User: How does a small protein cover a site that mixes greasy helical surfaces with exposed backbone groups needing hydrogen bonds? The target is a non-reducing end alpha-L-arabinofuranosidase from Actinomycetes, and the design is a 63-residue minibinder.

Target: METLAADAVVEGSLMITLLKHCDRVRSASRAQLVNVIAPIMAEEQGPAWRQTVFYPFAEAAHHAKGTVYVPAIDAPRVHTEAYGDVDAVEAVVTWDEHTREGLLLVVNRDAEAAHTLSVDLSGLSQADAADMRITHAMMLHDDDPHRQNTAEQPDAVVPVPLDANAADGRVSFALPPISWAAVRFSAAPDSL

Starting binder: KKIHDVESEAETEYEDGDRREKYEMKMYYEKDGKKYVLEVELEIEYDKNGNVEPEFEMENKEL

Predicted complex (target, then binder):
Amino acid sequence: METLAADAVVEGSLMITLLKHCDRVRSASRAQLVNVIAPIMAEEQGPAWRQTVFYPFAEAAHHAKGTVYVPAIDAPRVHTEAYGDVDAVEAVVTWDEHTREGLLLVVNRDAEAAHTLSVDLSGLSQADAADMRITHAMMLHDDDPHRQNTAEQPDAVVPVPLDANAADGRVSFALPPISWAAVRFSAAPDSL
Amino acid sequence: KKIHDVESEAETEYEDGDRREKYEMKMYYEKDGKKYVLEVELEIEYDKNGNVEPEFEMENKEL
Repeated sequence: METLAADAVVEGSLMITLLKHCDRVRSASRAQLVNVIAPIMAEEQGPAWRQTVFYPFAEAAHHAKGTVYVPAIDAPRVHTEAYGDVDAVEAVVTWDEHTREGLLLVVNRDAEAAHTLSVDLSGLSQADAADMRITHAMMLHDDDPHRQNTAEQPDAVVPVPLDANAADGRVSFALPPISWAAVRFSAAPDSL
Repeated sequence: KKIHDVESEAETEYEDGDRREKYEMKMYYEKDGKKYVLEVELEIEYDKNGNVEPEFEMENKEL
């Protein structure tokens, strides 16, 4: 069962929700996570490849450390027929005060519009705000939200570099419709 | 706004042509005056015969 590029964005949104709301995870929420976290496909006695939903989970497992924060984001709201205006963008930040390293996870759920985002990270540490820099930025997206990873094309939908900028404790970048992003940042000294 | 603590780990082990990847997160929270951890783990074993076996586990524990 191959997962779509859009399923990776849903998985990314679920990871953000898990980090923000872990105290409210129940059996029903657990079942939803299990159904979405099917990260590897393999043919019997053949090749194995990563599904699109693997990448958000792996990123969080590698880098989400320290304390979880809800960031302030300047982003527009999206109109829906059922609920009126809702946030098109959801985000969470982790910050490790000991290593002075952080991870920003962001999803753009808008099916139609790209959004240029500005995230204020200065509240994590006023002392470190001027020194915060991006160490790695990546995005999951495909112009065809139904694109899949297959045995023949196992890397059709994989993380790609995200062009992101950092200044004065703010990080900014653009996300296309139906995309998920991870931005790693640090205030630790550079190696010489 | 600060909400809770998280620990995470990702590692890969190799043994006799087998490969095991482990991805784990622990999210610490407090509820009704008690402390808990939500543990989420994905383990993927690739054996030397090309078989792939994923295992996913999620559990709440009181500390």

Model: It lays a four-stranded sheet over the helices and hydrogen-bonds to target backbone along one edge. All structures and binding outcomes here are computed, not measured. Mutations are always in the binder, and the residues they contact are the target's.

User: Binder loop residue I3 touches K20, V68 and V70; in the sheet, E24 grazes A61 and L38 meets C22 and V25. Is I3A with E24Q and L38M a gain or a loss?

Model: Seemingly neither; predicted binding is similar, so the start remains the current lead. A3 keeps the backbone bond to V68, Q24 still grazes A61, and M38 adds L18, perhaps offsetting the packing alanine loses.

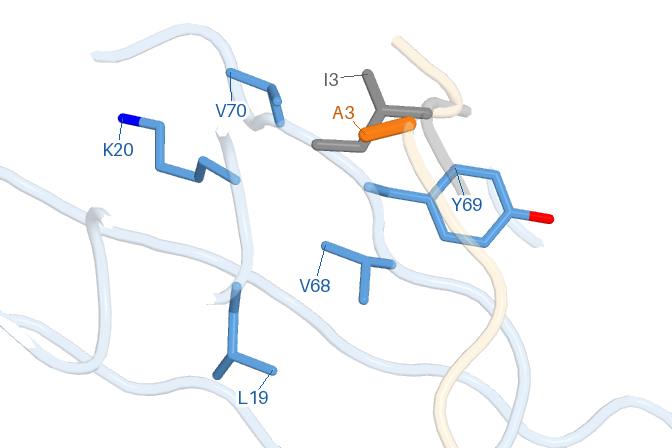
I3A near target L19, K20 and V68 to V70, with the old side chain gray, the new orange and the target blue. Each close-up shows one of several predicted models, with close polar atoms joined by dashes; the discussion ignores those that don't recur across predictions.

User: M27, on binder strand 2, lies against L18, L19 and C22. Does M27L make the binder less effective?

Model: No, about equally effective in the prediction, and it is not kept. Leucine reaches the same residues, apparently an even hydrophobic trade.

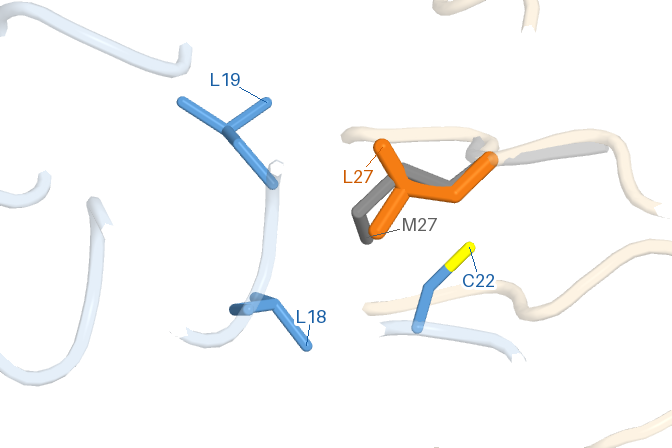
M27L beside target L18, L19 and C22.

User: Binder K2 touches T67 and Y69, I3 has its original contacts, and R19 has no steady partner. Do K2R, I3T and R19L strengthen the hold?

Model: No, predicted binding stays roughly where it was, and the current lead stands. R2 keeps lysine's partners and L19 finds none. T3 trades packing for another hydrogen bond to V68's backbone, possibly an even exchange.

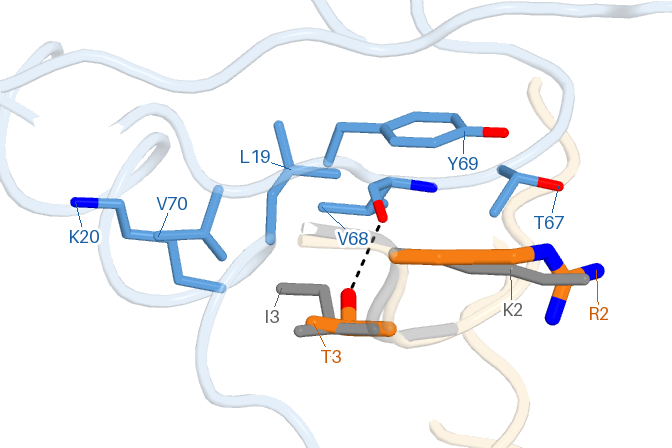
I3T and K2R near target K20 and T67 to V70.

User: Back at the methionine facing L18, L19 and C22, is M27F a gain or a loss?

Model: A predicted gain, and this candidate becomes the current lead. F27 keeps those partners, and binder M25 now reaches F57. A broad, rigid ring probably fills this patch better than methionine or leucine.

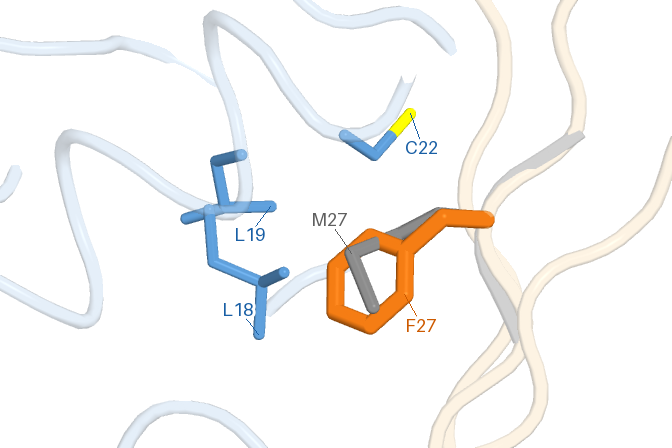
M27F beside target L18, L19 and C22.

User: S8, on binder strand 1, hydrogen-bonds to the backbone of A61 and A64. Does S8Q make the binder less effective?

Model: Yes, less effective as modelled, so serine stays. Q8 bonds to H62's backbone instead, and binder E9 loses its backbone bond to A61. The longer side chain may displace the strand.

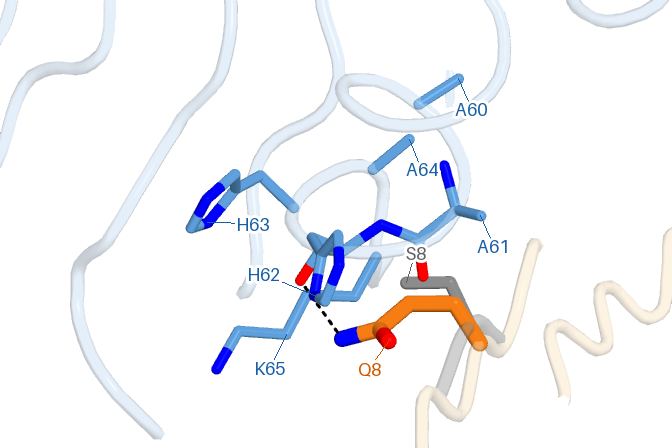
S8Q against target A60 to K65.

User: In the binder's sheet, A10 touches H62, F27 covers L18, L19 and C22, and I44 meets I40. Do A10Y, F27Y and I44W strengthen the hold?

Model: No, predicted binding gets far weaker, and the candidate is dropped. It has no reliable bound arrangement to inspect. Three enlarged side chains may crowd the interface, but none can be singled out.

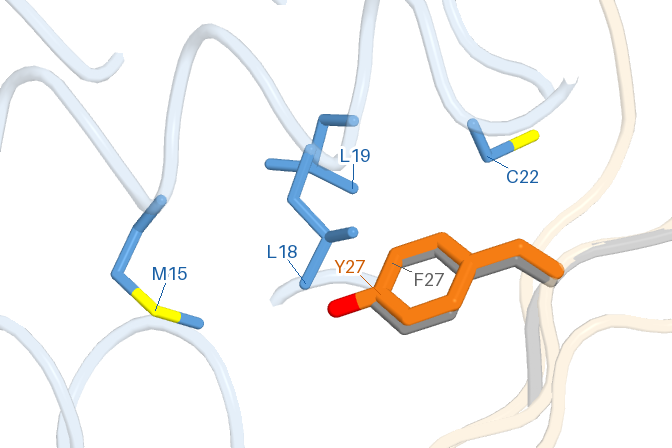
F27Y near target M15, L18, L19 and C22.

User: M58, on binder strand 4, rests against R30 and L33, and its backbone bonds to R30. Is M58R a gain or a loss?

Model: A computed loss, so methionine stays. R58 only brushes those residues, and binder L38 loses V25. A positive charge probably sits poorly beside the target's arginine and leucine.

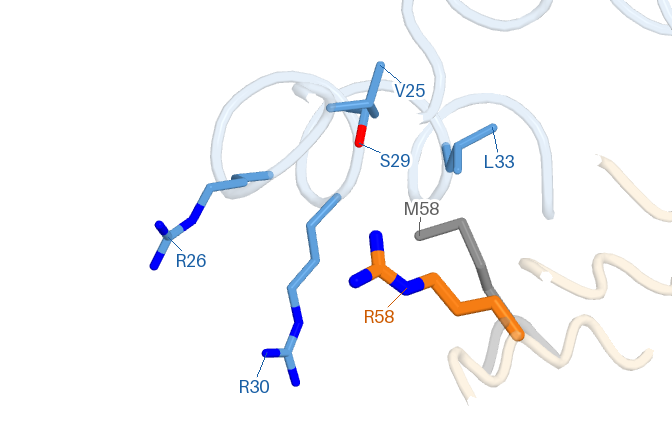
M58R near target V25, R26, S29, R30 and L33.

User: D5, on binder strand 1, hydrogen-bonds to T67. Does D5T make the binder less effective?

Model: No, it is predicted to be more effective, and joins the current lead. T5 lies against G66, and new hydrogen bonds link binder H4 to K20's backbone and binder S8 to K65, although the first three binder residues lose contacts. Threonine favors strands and may seat this edge better.

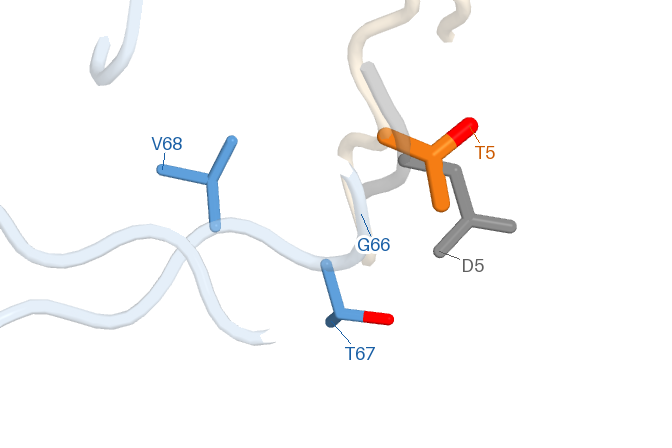
D5T beside target G66, T67 and V68.

User: Binder I3 now just grazes T67, Y29 on strand 2 touches C22 and D23, and loop residue N49 has no steady partner. Do I3Q, Y29F and N49D strengthen the hold?

Model: Yes, they strengthen predicted binding, and all are carried forward. Q3 rests on T67 and Y69, F29 keeps tyrosine's partners, and D49 stays free. Binder L42 and I44 shift toward target P39. Glutamine's added packing may help, but this candidate cannot separate the three.

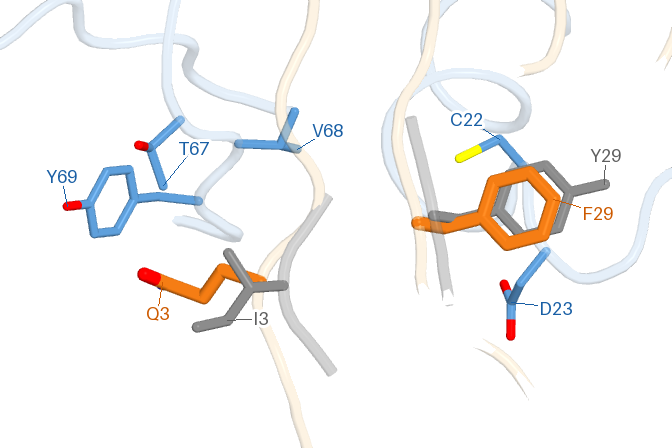
Y29F and I3Q with target C22, D23 and T67 to Y69.

User: Binder E9 pairs with A61's backbone, Y23 on strand 2 covers F54, F57, A58 and A61, and F27 covers L18, L19 and C22. Are E9D, Y23S and F27Y a gain or a loss?

Model: A large predicted loss, and none is kept. No dependable complex emerges. Removing one ring and burying a hydroxyl on another could both hurt. F27Y also appears in the earlier candidate without a reliable complex, but never alone.

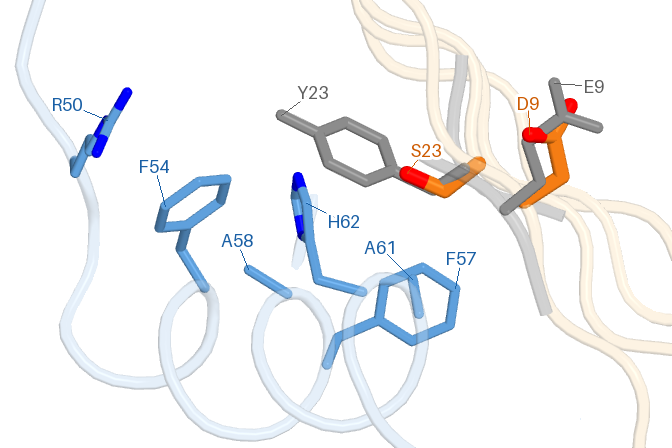
Y23S and E9D near target R50, F54, F57, A58, A61 and H62.

User: Binder F29 touches C22 and D23. Does F29L make the binder less effective?

Model: Yes, far less effective in the prediction, so the ring stays. L29 touches the same residues, which leaves the size of the drop unexplained locally. Binder S8 loses its bonds to K65 and H4 loses H21, suggesting a wider shift.

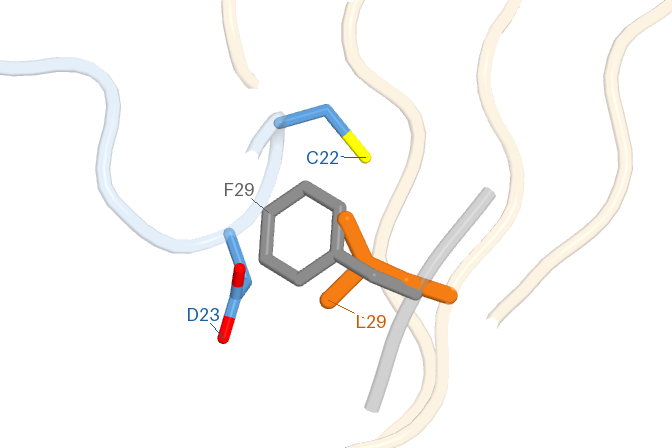
F29L beside target C22 and D23.

User: Binder Q3 touches T67 and Y69, Y23 covers the patch around F57, and F56 on strand 4 meets L33, V34, I37 and F57. Do Q3H, Y23M and F56A strengthen the hold?

Model: No, modelled binding gets far weaker, and the current lead stands. H3 disengages and A56 scarcely reaches V34, while M23 keeps tyrosine's partners and adds H62. A cavity left by F56A is a plausible but unisolated cause.

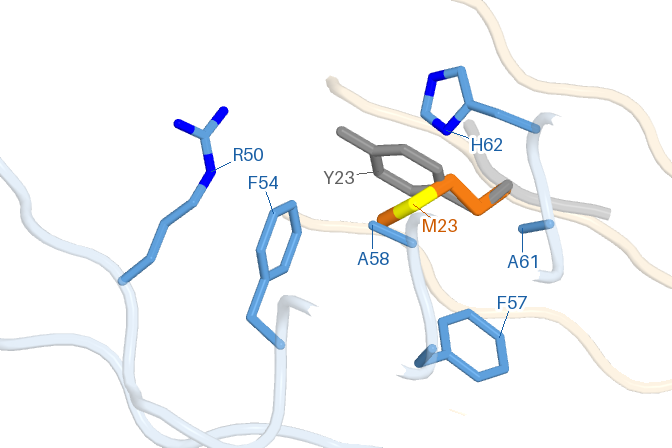
Y23M near target R50, F54, F57, A58, A61 and H62.

User: Binder S8 now bonds to K65 as well as A61 and A64. Is S8D a gain or a loss?

Model: A large computed loss, so it is discarded. D8 bonds to the backbone of H63 and A64 but makes no salt bridge to K65. As with glutamine, binder E9 loses its bond to A61, suggesting this spot suits serine's small hydroxyl.

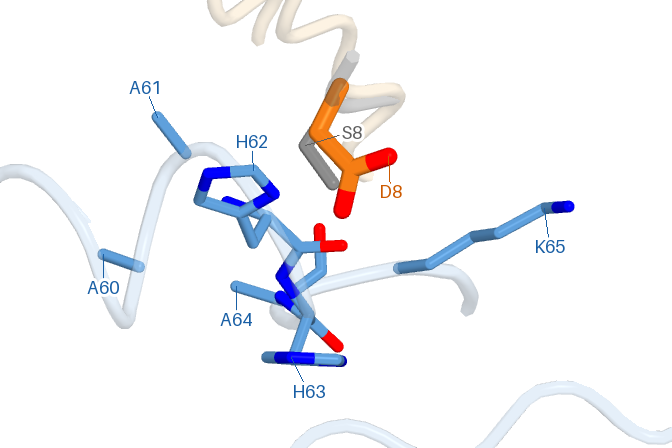
S8D against target A60 to K65.

User: L42, on binder strand 3, touches P39 and F57. Does L42G make the binder less effective?

Model: Yes, far less effective as predicted, so leucine stays. G42 has no steady contact, and binder Y23 loses F54 and A58. Glycine probably leaves a hole and loosens the strand.

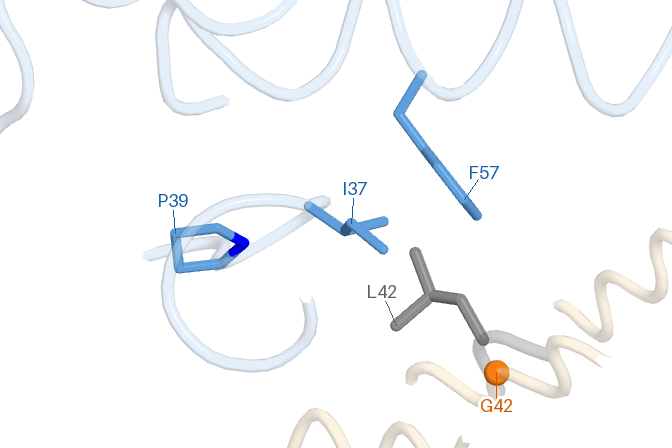
L42G near target I37, P39 and F57.

User: Does F29Y, restoring tyrosine against C22 and D23, strengthen the hold?

Model: No, predicted binding stays roughly level, and F29 remains. Tyrosine makes the same contacts, so the ring seems to matter more than the hydroxyl. The earlier three-mutation gain therefore probably owes more to I3Q or N49D.

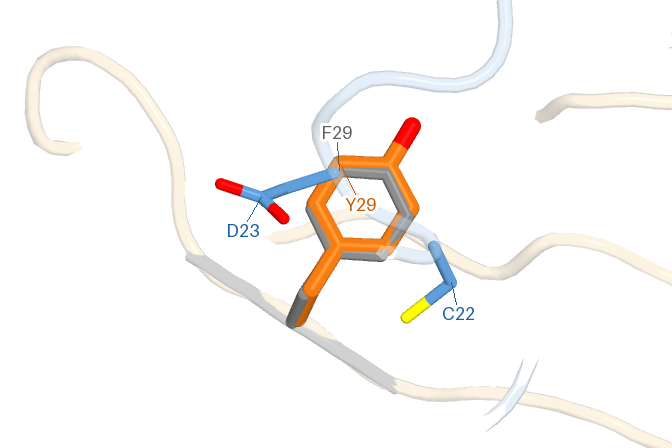
F29Y beside target C22 and D23.

User: Binder V6 nestles among L19, A64, K65 and T94 and pairs with G66's backbone; A10 touches H62, and F29 meets C22 and D23. Are V6I, A10N and F29Q a gain or a loss?

Model: A large predicted loss, and they are dropped. The binder cannot be placed with confidence. Losing the ring fits the F29L result, though the other mutations may contribute.

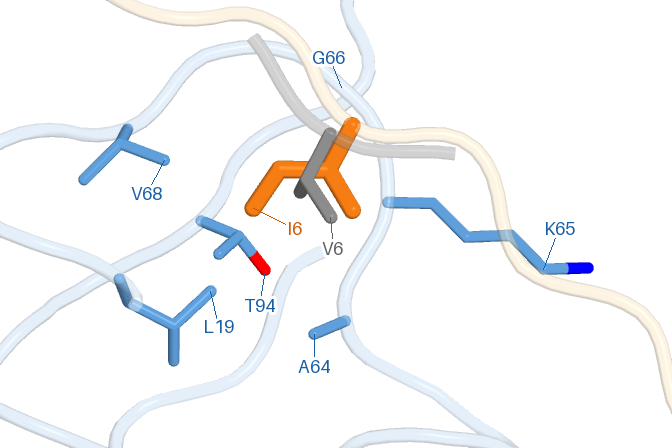
V6I among target L19, A64, K65, G66, V68 and T94.

User: In the binder's sheet, M25 touches M15, F57, A60 and A61, F27 covers L18, L19 and C22, and V40 meets F57. Do M25A, F27L and V40I strengthen the hold?

Model: No, computed binding gets far weaker, and the current lead stands. A25 loses contact and L27 loses L19, while I40 adds L18. Shrinking two central side chains likely removes more packing than isoleucine restores.

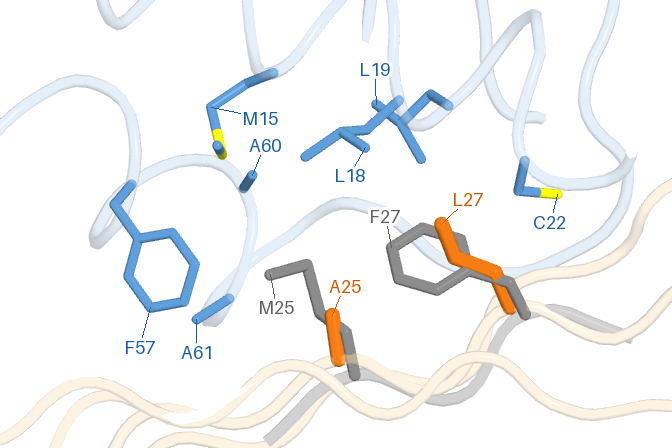
F27L and M25A near target M15, L18, L19, C22, F57, A60 and A61.

User: Which candidate is best overall, and what does this target want?

Model: The best carries I3Q, D5T, M27F, Y29F and N49D. It is predicted to bind far better than the start, with a confidently modelled interface.

Final binder: KKQHTVESEAETEYEDGDRREKYEMKFYFEKDGKKYVLEVELEIEYDKDGNVEPEFEMENKEL

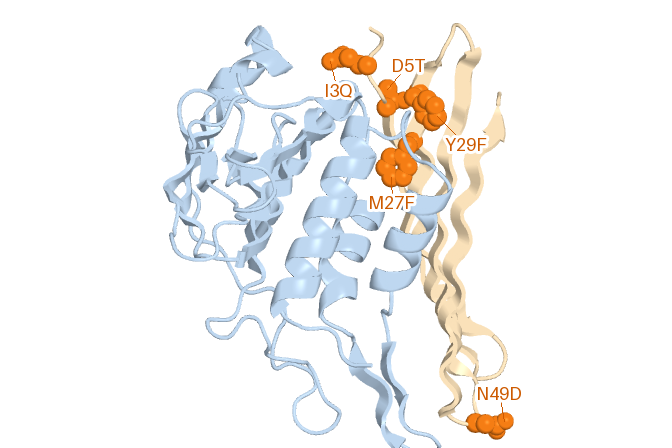
The final complex, with the target pale blue, the binder pale orange and side chains that differ from the start as orange spheres.

The predictions favor a well-filled hydrophobic face: binder F27 against target L18, L19 and C22, an aromatic ring at binder position 29 against C22 and D23, L42 against P39 and F57, and M58 against R30 and L33. Binder Y23, M25 and F56 surround target F57 and seem to need their bulk, though that evidence comes only from combined mutations.

Along the binder's edge, they favor threonine at 5, serine at 8, and intact backbone bonds from H4, V6 and E9 to target V68, G66 and A61. They disfavor shrinking the central hydrophobic side chains, putting a larger or charged residue at 8, placing arginine beside target R30 and, less certainly, adding a hydroxyl to the ring at 27.